Client: What surface does this antibody Fv cover on its target, a DUF1905 domain-containing protein from Rhizobium?

Target: MEFEAEIWKYEGPGGWHFVTVPGDIGFQIKAENGFDGPGWGMIKVRATVQGASVETSIFPDKTSGSYLLPLKASLRKAARLAAGDTIRVRLNIIA

Starting design: VH: EVQLVESGGGLVQPGGSLRLSCAASGFDFEYNLIHWVRQAPGKGLEWVASINPDTEEISYADSVKGRFTISADTSKNTAYLQMNSLRAEDTAVYYCARAYLDISLGSGTVKVDYWGQGTLVTVSS VL: DIQMTQSPSSLSASVGDRVTITCRASQSINSNFFAWYQQKPGKAPKLLIYSATTLQSGVPSRFSGSRSGTDFTLTISSLQPEDFATYYCQQINSDSRLTFGQGTKVELK

In silico complex, binder last:
């Protein structure tokens, strides 16, 4: 799955940077891989940005109705990513 | 089931070193903050250090900065606290705890919902 | 850093009493990052209330949390024998630094 999204920094604790998975892609992911039950929804993925890849998880997000993809510091350094950048993400589910 | 198990406590002389481990199971380590919190005998809770295994961001209490190093190994679901230049006032039970981030509400919620059993560190001549 | 000041430091109460514990933050904080804990001797702290007012799963409804300005309040509506413990307030700031109150010991009268 591929999409474009803007990087934003979570303003609370942890220093997470995220992109929001677009709603149509998030719906497809939820329908194929996840159901909101006791197992609460993190899905393991490989995210690729500008040739750099990382294994991580996507987080359910009630505000968007989709998922948030955290951008590890190692990925942000390797691809020189910052909050406010629009990036193209390739997302592969590895669950 | 979520579990956190601390190990590595013991008796050490002032100026010595210890390495604590916090082995985690039952949750995805990268989705959480990991904290070390200590409690001296008969005293209250004192935060020591935090790490986000996802972002690699680290914070230390001023009382331990420069002496303690927190780290995480995501392949082992384990956090560590390397304690150097130990002092008598570092004597405490050391807990590791996870802080779960529920960002589904937009602004997010952070709760420290699971704690280990603690491991005792005694710094004495 | 934010200071969290609890009052009282200790109290004596009987089973059935209404108990109120206050935690004052030295500056305004985000309720989403405020919590109350119960700790019994020799045990790790147990989360009671998160986001200032939300009960953690499995916590009895006699526990409640509220906020007025920089004052956060834990209330036990009818104290039970198992509620004799030490209670801590806690906040976490945007830099992931935790601050605990000094604790309030609730003892049998």
């Amino acid at each position: 799955m591929e999409f474009e999204a803007e990087i934003w920094k979570y303003e609370g604790p942890g220093g997470w940077h995220f992109v929001t998975v677009p709603g149509d892609i998030g719906f497809q992911i939820k329908a194929e891989n996840g159901f909101d039950g006791p197992g609460w929804g993190m899905i393991k993925v490989r995210a690729t940005v500008q040739g750099a890849s990382v294994e991580t998880s996507i987080f359910p997000d009630k505000t968007s109705g989709s998922y948030l993809l955290p951008l590890k510091a190692s990925l942000r350094k390797a691809a020189r990513l910052a909050a406010g950048d629009t990036i193209r993400v390739r997302l592969n589910i590895i669950a | 089931e979520v579990q956190l198990v601390e190990s590595g406590g013991g008796l050490v002389q002032p100026g010595g070193s210890l390495r604590l481990s916090c082995a985690a199971s039952g949750f995805d380590f990268e989705y959480n903050l990991i904290h070390w919190v200590r409690q001296a005998p008969g005293k209250g809770l004192e935060w020591v250090a935090s790490i986000n295994p996802d972002t690699e961001e680290i914070s230390y209490a001023d009382s331990v900065k420069g002496r303690f190093t927190i780290s995480a190994d995501t392949s082992k679901n384990t956090a560590y606290l390397q304690m150097n230049s130990l002092r008598a006032e570092d004597t405490a039970v050391y807990y590791c705890a996870r802080a779960y981030l529920d960002i589904s509400l937009g602004s997010g919620t952070v709760k420290v919902d699971y704690w280990g059993q603690g491991t005792l560190v005694t710094v004495s001549s | 850093d934010i200071q969290m000041t609890q009052s009282p430091s200790s109290l004596s109460a009987s089973v059935g009493d209404r108990v109120t514990i206050t935690c004052r933050a030295s500056q305004s904080i985000n309720s989403n990052f405020f919590a109350w804990y119960q700790q019994k001797p020799g045990k790790a702290p147990k989360l009671l209330i998160y986001s200032a007012t939300t009960l953690q799963s499995g916590v009895p409804s006699r526990f409640s949390g509220s906020r007025s300005g920089t004052d956060f309040t834990l209330t036990i509506s009818s104290l039970q024998p198992e509620d004799f413990a030490t209670y801590y307030c806690q906040q976490i700031n945007s830099d992931s630094r935790l601050t605990f109150g000094q604790g309030t010991k609730v003892e049998l009268k």

Consultant: It covers the target loop from Tyr10 to Trp16, a hydrophobic patch including Phe18, Phe59 and Leu68, and polar residues such as Thr63 and Lys72. All structures and binding effects here are computed, and none has been tested experimentally. Numbering is sequential along each chain. Binder residues are marked heavy or light; the rest are the target's.

Client: Heavy Glu56 has no stable contact, and heavy Gly108 grazes Tyr10. Assume heavy E56Q and G108D are introduced. Is binding predicted to drop?

Consultant: No, it's predicted to stay level. Heavy Asp108 hydrogen-bonds to Tyr10, but heavy Thr55 loses its bond to Gly14, perhaps offsetting the gain. The starting design remains the incumbent, our best so far and the basis for the next variant.

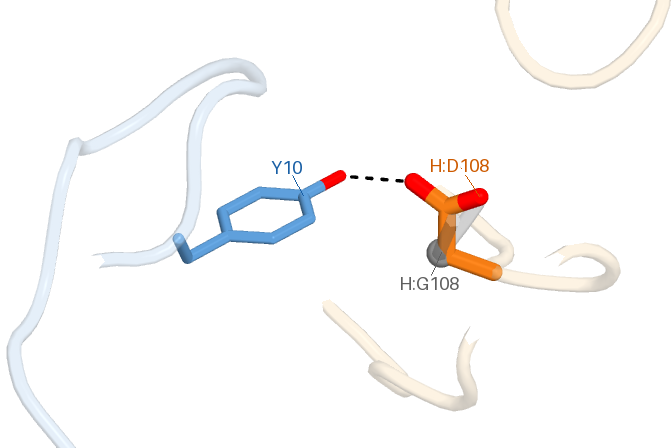
Heavy G108D beside target Tyr10, with the old residue gray, the new one orange and the target blue. The close-ups each come from a single predicted structure, whose polar contacts are dashed; the description keeps to bonds found in a majority of the models.

Client: Heavy Leu105 brushes Lys62 and Thr63. Can heavy L105I, paired with G108D, be regarded as beneficial?

Consultant: No, the pair is predicted to be inconsequential. Heavy Ile105 bonds to Thr63 through its backbone and heavy Asp108 again engages Tyr10, but packing on Gly12 and Gly15 diminishes, possibly an even trade.

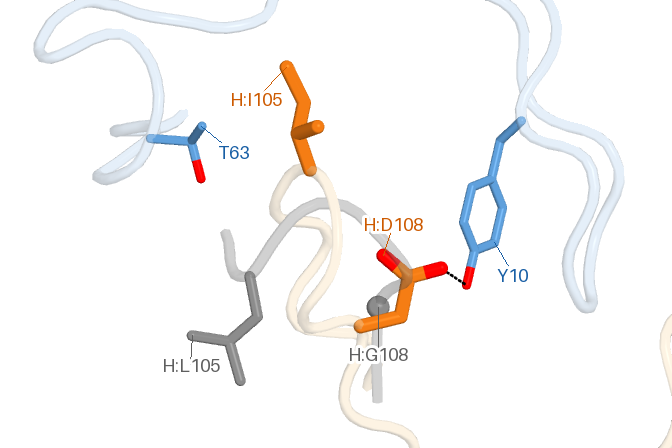
Heavy L105I and G108D near target Tyr10 and Thr63, with the old binder overlaid on the new pose.

Client: Heavy Asn52 contacts Gly14 and Trp16, heavy Leu101 meets Tyr10 and Trp16, and heavy Val110 and light Phe33 touch Pro13. With heavy N52Y, L101I and V110T plus light F33Y, would binding get stronger?

Consultant: No, it's predicted to weaken instead. No reliable pose emerges, so contacts cannot explain why.

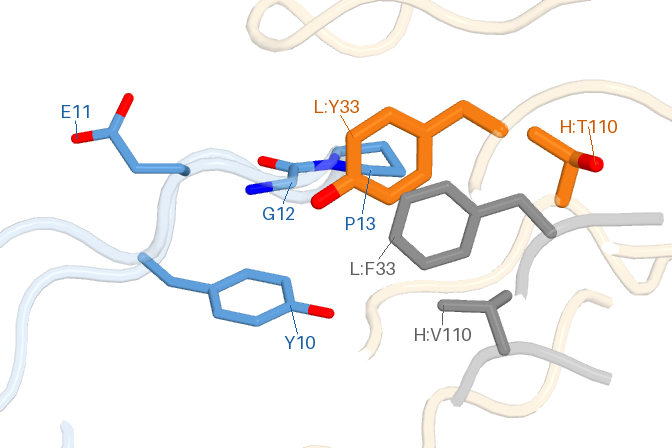
Light F33Y and heavy V110T near target Tyr10 through Pro13.

Client: Heavy Asn32 only skims Trp16, as heavy Gly108 does Tyr10 and light Ser94 does Glu11 through Gly14. Assume heavy N32W and G108M plus light S94L. Is binding predicted to drop?

Consultant: No, it's predicted to hold steady. Heavy Trp32 reaches Phe59, heavy Met108 lies against Trp8, Tyr10 and Leu68, and light Leu94 meets Gly12. Why the extra packing brings no benefit is unclear.

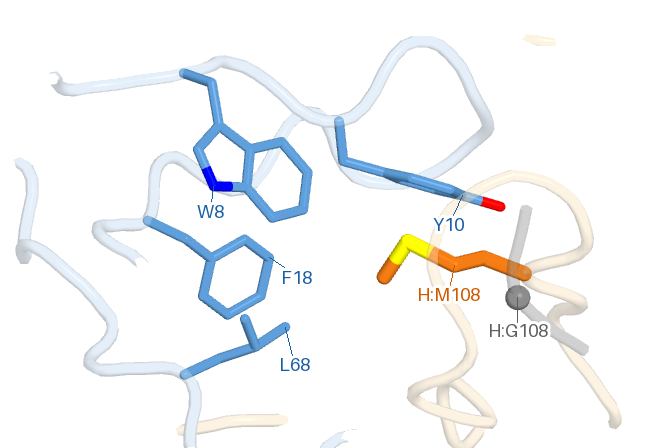
Heavy G108M among target Trp8, Tyr10, Phe18 and Leu68.

Client: Heavy Thr55 and light Ser96 hydrogen-bond to Gly14's backbone, heavy Ile103 rests on the hydrophobic patch, and heavy Ser104 grazes Asp61 through Thr63. Can heavy T55I, I103L and S104G with light S96V be considered beneficial?

Consultant: No, they are predicted to be detrimental. Heavy Ile55 and light Val96 lack hydroxyls, so both Gly14 bonds vanish, while heavy Leu103 leaves Phe18 and Phe59 for Trp8 and Tyr10. Either change could contribute.

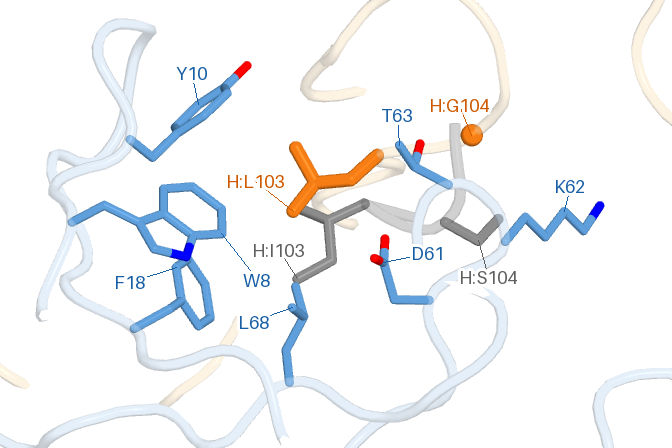
Heavy I103L and S104G near target Trp8, Tyr10, Phe18, Thr63 and Leu68.

Client: Heavy Tyr31 touches Met42 and Phe59, heavy Asn52 bonds to Gly14, and heavy Glu57 meets Gly15. If the binder carried heavy Y31F, N52G and E57L, would binding strengthen?

Consultant: No, predicted binding stays about the same. Heavy Phe31 keeps Phe59, heavy Leu57 meets Gly14, and heavy Gly52 loses contact. A new backbone bond from heavy Asp54 to Ala73 and a salt bridge from heavy Glu56 to Lys77 may compensate.

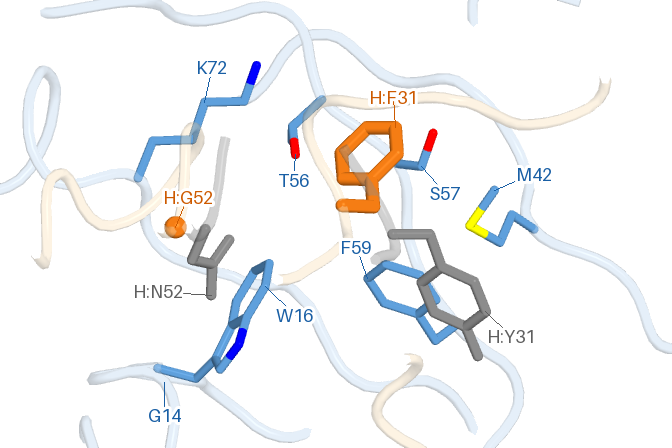
Heavy Y31F and N52G near target Gly14, Trp16, Met42 and Phe59.

Client: Heavy Thr55 contacts Gly14 through Trp16, and heavy Gly106 offers just a backbone bond to Thr63. Assume heavy T55M and G106R are introduced. Is binding predicted to drop?

Consultant: No, it's predicted to rise sharply, making this variant the incumbent. Heavy Arg106 forms a salt bridge with Asp61, hydrogen-bonds to Thr20 and lies against Trp8 and Thr63. Heavy Met55 trades the Gly14 bond for packing against Leu71. Arginine's long stem and charged tip seem suited to a site both aromatic and acidic, though neither mutation is isolated.

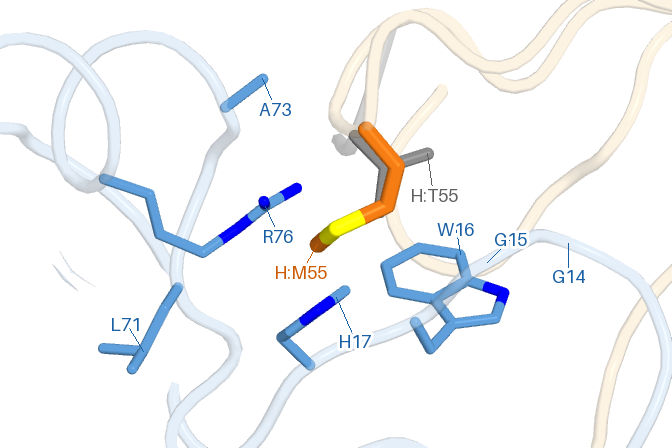
Heavy T55M near target Gly14, Gly15, Trp16 and Leu71.

Client: Alongside that arginine network, heavy Asn52 bonds to Gly14, heavy Ser104 pairs backbones with Lys62, and light Phe33 covers Gly12 and Pro13. Can heavy N52I, S104L and R106N with light F33Y be regarded as beneficial?

Consultant: No, they are predicted to be highly detrimental. Heavy Asn106 hydrogen-bonds to Asp61 and Thr63 but cannot form a salt bridge, heavy Ile52 loses the Gly14 bond, and heavy Glu30 loses its bridge to Lys72. These losses probably outweigh heavy Leu104 reaching Phe59.

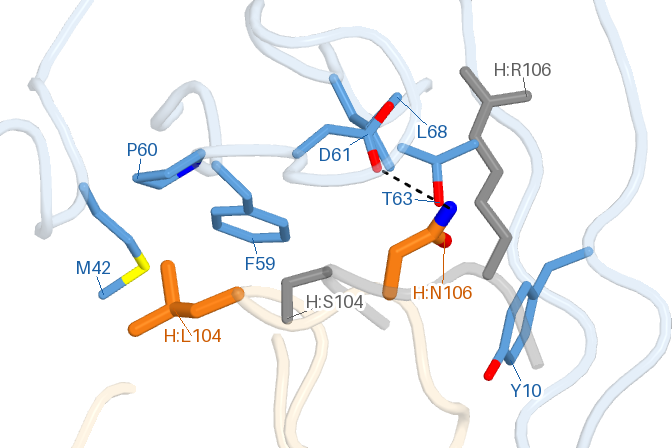
Heavy R106N and S104L near target Phe59, Asp61 and Thr63.

Client: Heavy Ser104 and Leu105 contact Lys62, heavy Arg106 holds Asp61, and light Ser96 bonds to Gly14. With heavy S104Y, L105I and R106Y plus light S96N, would binding get stronger?

Consultant: No, it's expected to weaken. Heavy Tyr104 finds Trp40 and Pro60, and light Asn96 preserves the Gly14 bond, but heavy Ile105 disengages and heavy Tyr106 merely brushes Thr63. Losing the arginine network is a plausible cause.

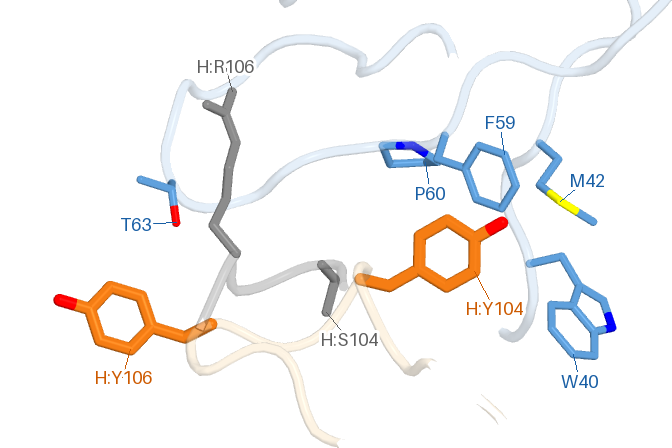
Heavy R106Y and S104Y near target Trp40, Pro60 and Thr63, with the old binder overlaid.

Client: Heavy Arg106 pairs with Asp61, heavy Val110 and light Phe33 touch Pro13, and light Ser96 bonds to Gly14. Assume heavy R106K and V110H plus light F33R and S96P. Is binding predicted to drop?

Consultant: Yes, it's predicted to drop. Heavy Lys106 makes no lasting contact, suggesting that charge alone cannot replace arginine's broad hydrogen-bonding tip. The other three touch Pro13, and light Arg33 bonds to Glu11's backbone, but light Pro96 forfeits the Gly14 bond, which may also hurt.

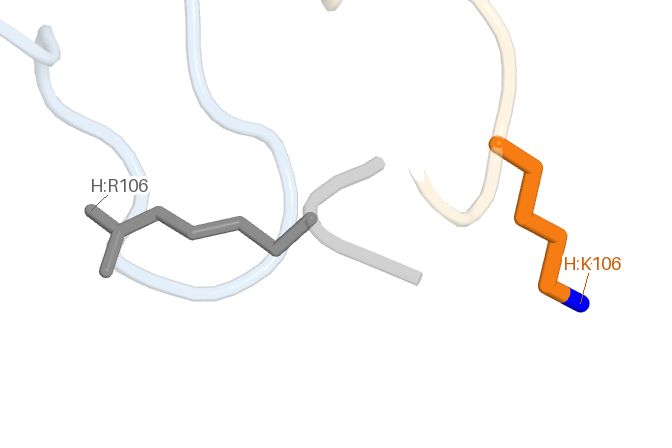
Heavy R106K, with the old binder overlaid on the new pose.

Client: Heavy Tyr31 now contacts Trp16, Met42, Ser57, Phe59 and Pro70; heavy Asp54 meets Trp16, Lys72 and Ala73; light Phe33 covers Gly12 and Pro13. Can heavy Y31F and D54Y with light F33Y be considered beneficial?

Consultant: Yes, they are predicted to be beneficial, and this variant becomes the incumbent. Heavy Tyr54 settles among Trp16, Thr56, Pro70, Leu71 and Lys72, hydrogen-bonding to Thr56 and Pro70's backbone. Heavy Phe31 retains Trp16, Ser57 and Phe59, and light Tyr33 packs as before. A ring with a polar tip probably fills the site at heavy 54 better than aspartate, though all three mutations may contribute.

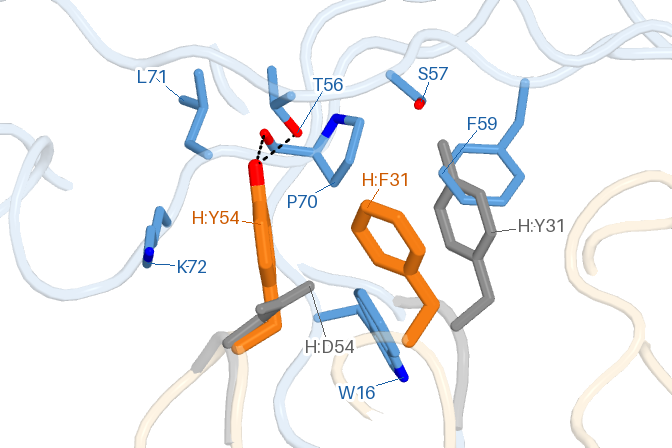
Heavy D54Y and Y31F among target Trp16, Thr56, Phe59 and Pro70.

Client: Heavy Asp28 grazes Met42, while heavy Phe31 sits against Trp16, Ser57 and Phe59. If the binder carried heavy D28N and F31V, would binding strengthen?

Consultant: No, it's predicted to weaken greatly. Heavy Asn28 remains peripheral, heavy Val31 keeps only Phe59, and heavy Tyr54 loses its Pro70 bond and its packing against Thr56 and Leu71. The ring at heavy 31 may help seat that tyrosine.

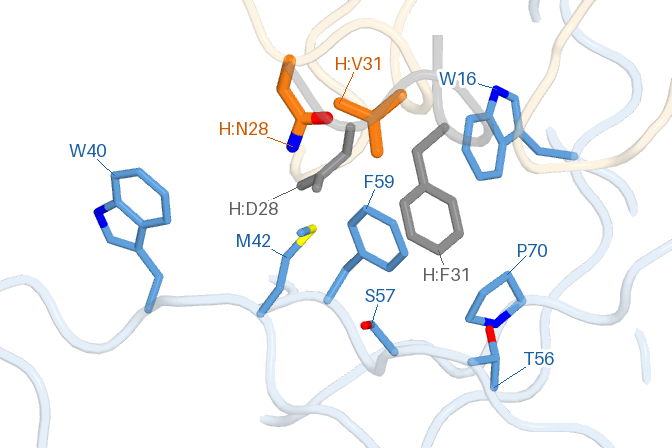
Heavy F31V and D28N near target Trp16, Met42, Ser57 and Phe59.

Client: Heavy Phe31 and Leu101 both touch Trp16, and heavy Arg106 bridges to Asp61. Assume heavy F31G, L101I and R106S. Is binding predicted to drop?

Consultant: Yes, a steep drop is predicted. Heavy Ile101 keeps Tyr10 and Trp16, but heavy Gly31 and Ser106 scarcely reach the target, and heavy Tyr54 sheds the same contacts again. Removing two large side chains likely loosens both regions.

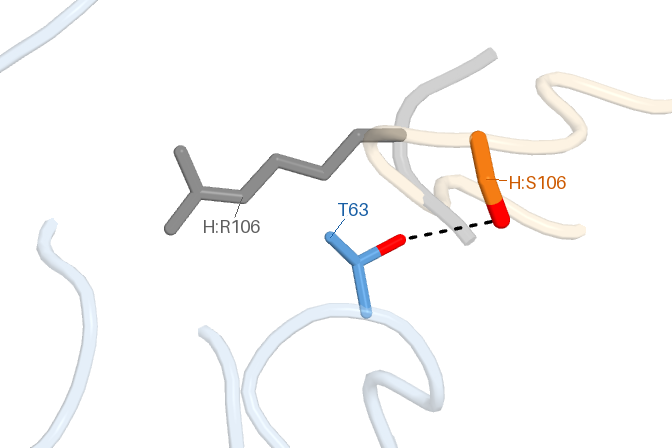
Heavy R106S beside target Thr63, with the old binder overlaid.

Client: Heavy Leu33 touches Gly14, and heavy Met55 lies against Gly15 through His17 and Leu71. Heavy Thr109 and light Thr53 have no stable contacts. Can heavy L33M, M55T and T109N with light T53S be regarded as beneficial?

Consultant: Yes, a benefit is predicted, and all four enter the incumbent. Heavy Thr55 restores its Gly14 bond, heavy Met33 keeps touching Gly14, and the other two remain unengaged. Heavy Glu30 bridges to Lys72, and heavy Ile103 and Arg106 gain Leu68. The improvement may be distributed, and methionine at heavy 55 appears dispensable.

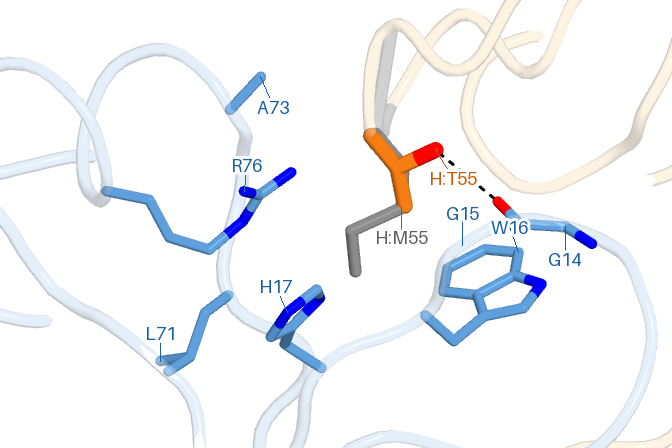
Heavy M55T near target Gly14, Trp16, Leu71 and Arg76.

Client: Heavy Tyr54 bonds to Thr56 and Pro70, heavy Leu105 touches Lys62, heavy Arg106 holds Asp61, and light Tyr33 now bonds to Tyr10. With heavy Y54E, L105I and R106K plus light Y33F, would binding get stronger?

Consultant: No, it's predicted to be far weaker. Heavy Glu54 retains only Lys72 and Ala73, heavy Lys106 reaches only Thr63, which heavy Ile105 just grazes, and light Phe33 loses the Tyr10 hydrogen bond. The combined loss of packing and polar bonds probably explains it.

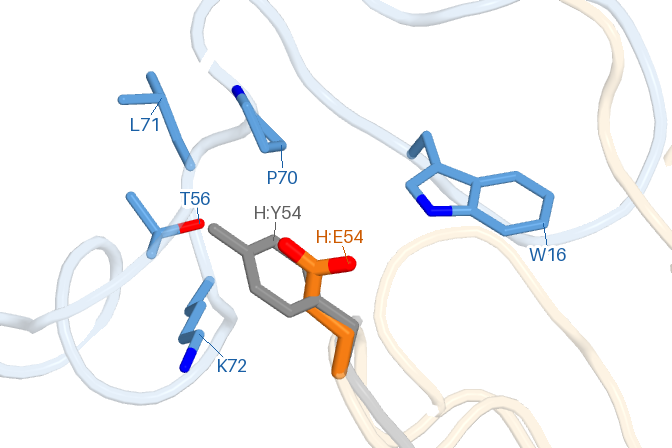
Heavy Y54E near target Trp16, Thr56, Pro70 and Lys72.

Client: Which design is best overall?

Consultant: The incumbent, carrying heavy Y31F, L33M, D54Y, G106R and T109N plus light F33Y and T53S, with heavy 55 back to threonine. Its interface is confidently modeled, and its predicted binding is far better than the starting design's.

Final design: VH: EVQLVESGGGLVQPGGSLRLSCAASGFDFEFNMIHWVRQAPGKGLEWVASINPYTEEISYADSVKGRFTISADTSKNTAYLQMNSLRAEDTAVYYCARAYLDISLRSGNVKVDYWGQGTLVTVSS VL: DIQMTQSPSSLSASVGDRVTITCRASQSINSNYFAWYQQKPGKAPKLLIYSASTLQSGVPSRFSGSRSGTDFTLTISSLQPEDFATYYCQQINSDSRLTFGQGTKVELK

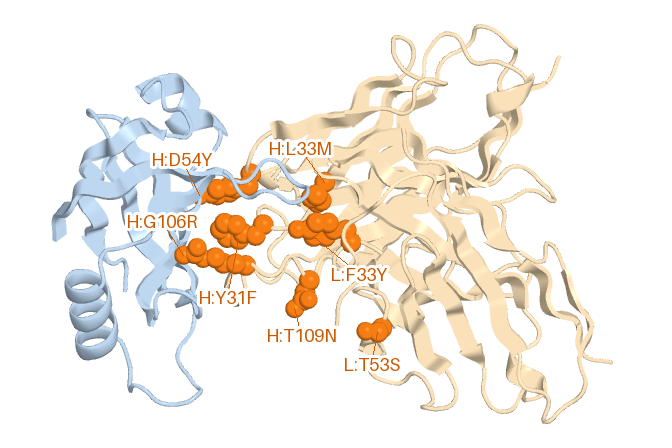
The final complex, with the target pale blue, the binder pale orange and side chains differing from the start as orange spheres.

Client: So what does this target want from a binder?

Consultant: The predictions favor arginine at heavy 106, reaching Asp61, Thr20 and Trp8; tyrosine at heavy 54, bonding to Thr56 and Pro70; and an aromatic ring at heavy 31, against Trp16 and Phe59. They also favor small hydrogen-bond donors at heavy 55 and light 96 for Gly14's backbone, and keeping heavy Ile103 on the hydrophobic patch.

They disfavor shrinking heavy 31 or replacing heavy Arg106, even with lysine, and extra hydrophobic bulk does not automatically help. Because every variant combines mutations, each preference is an inference.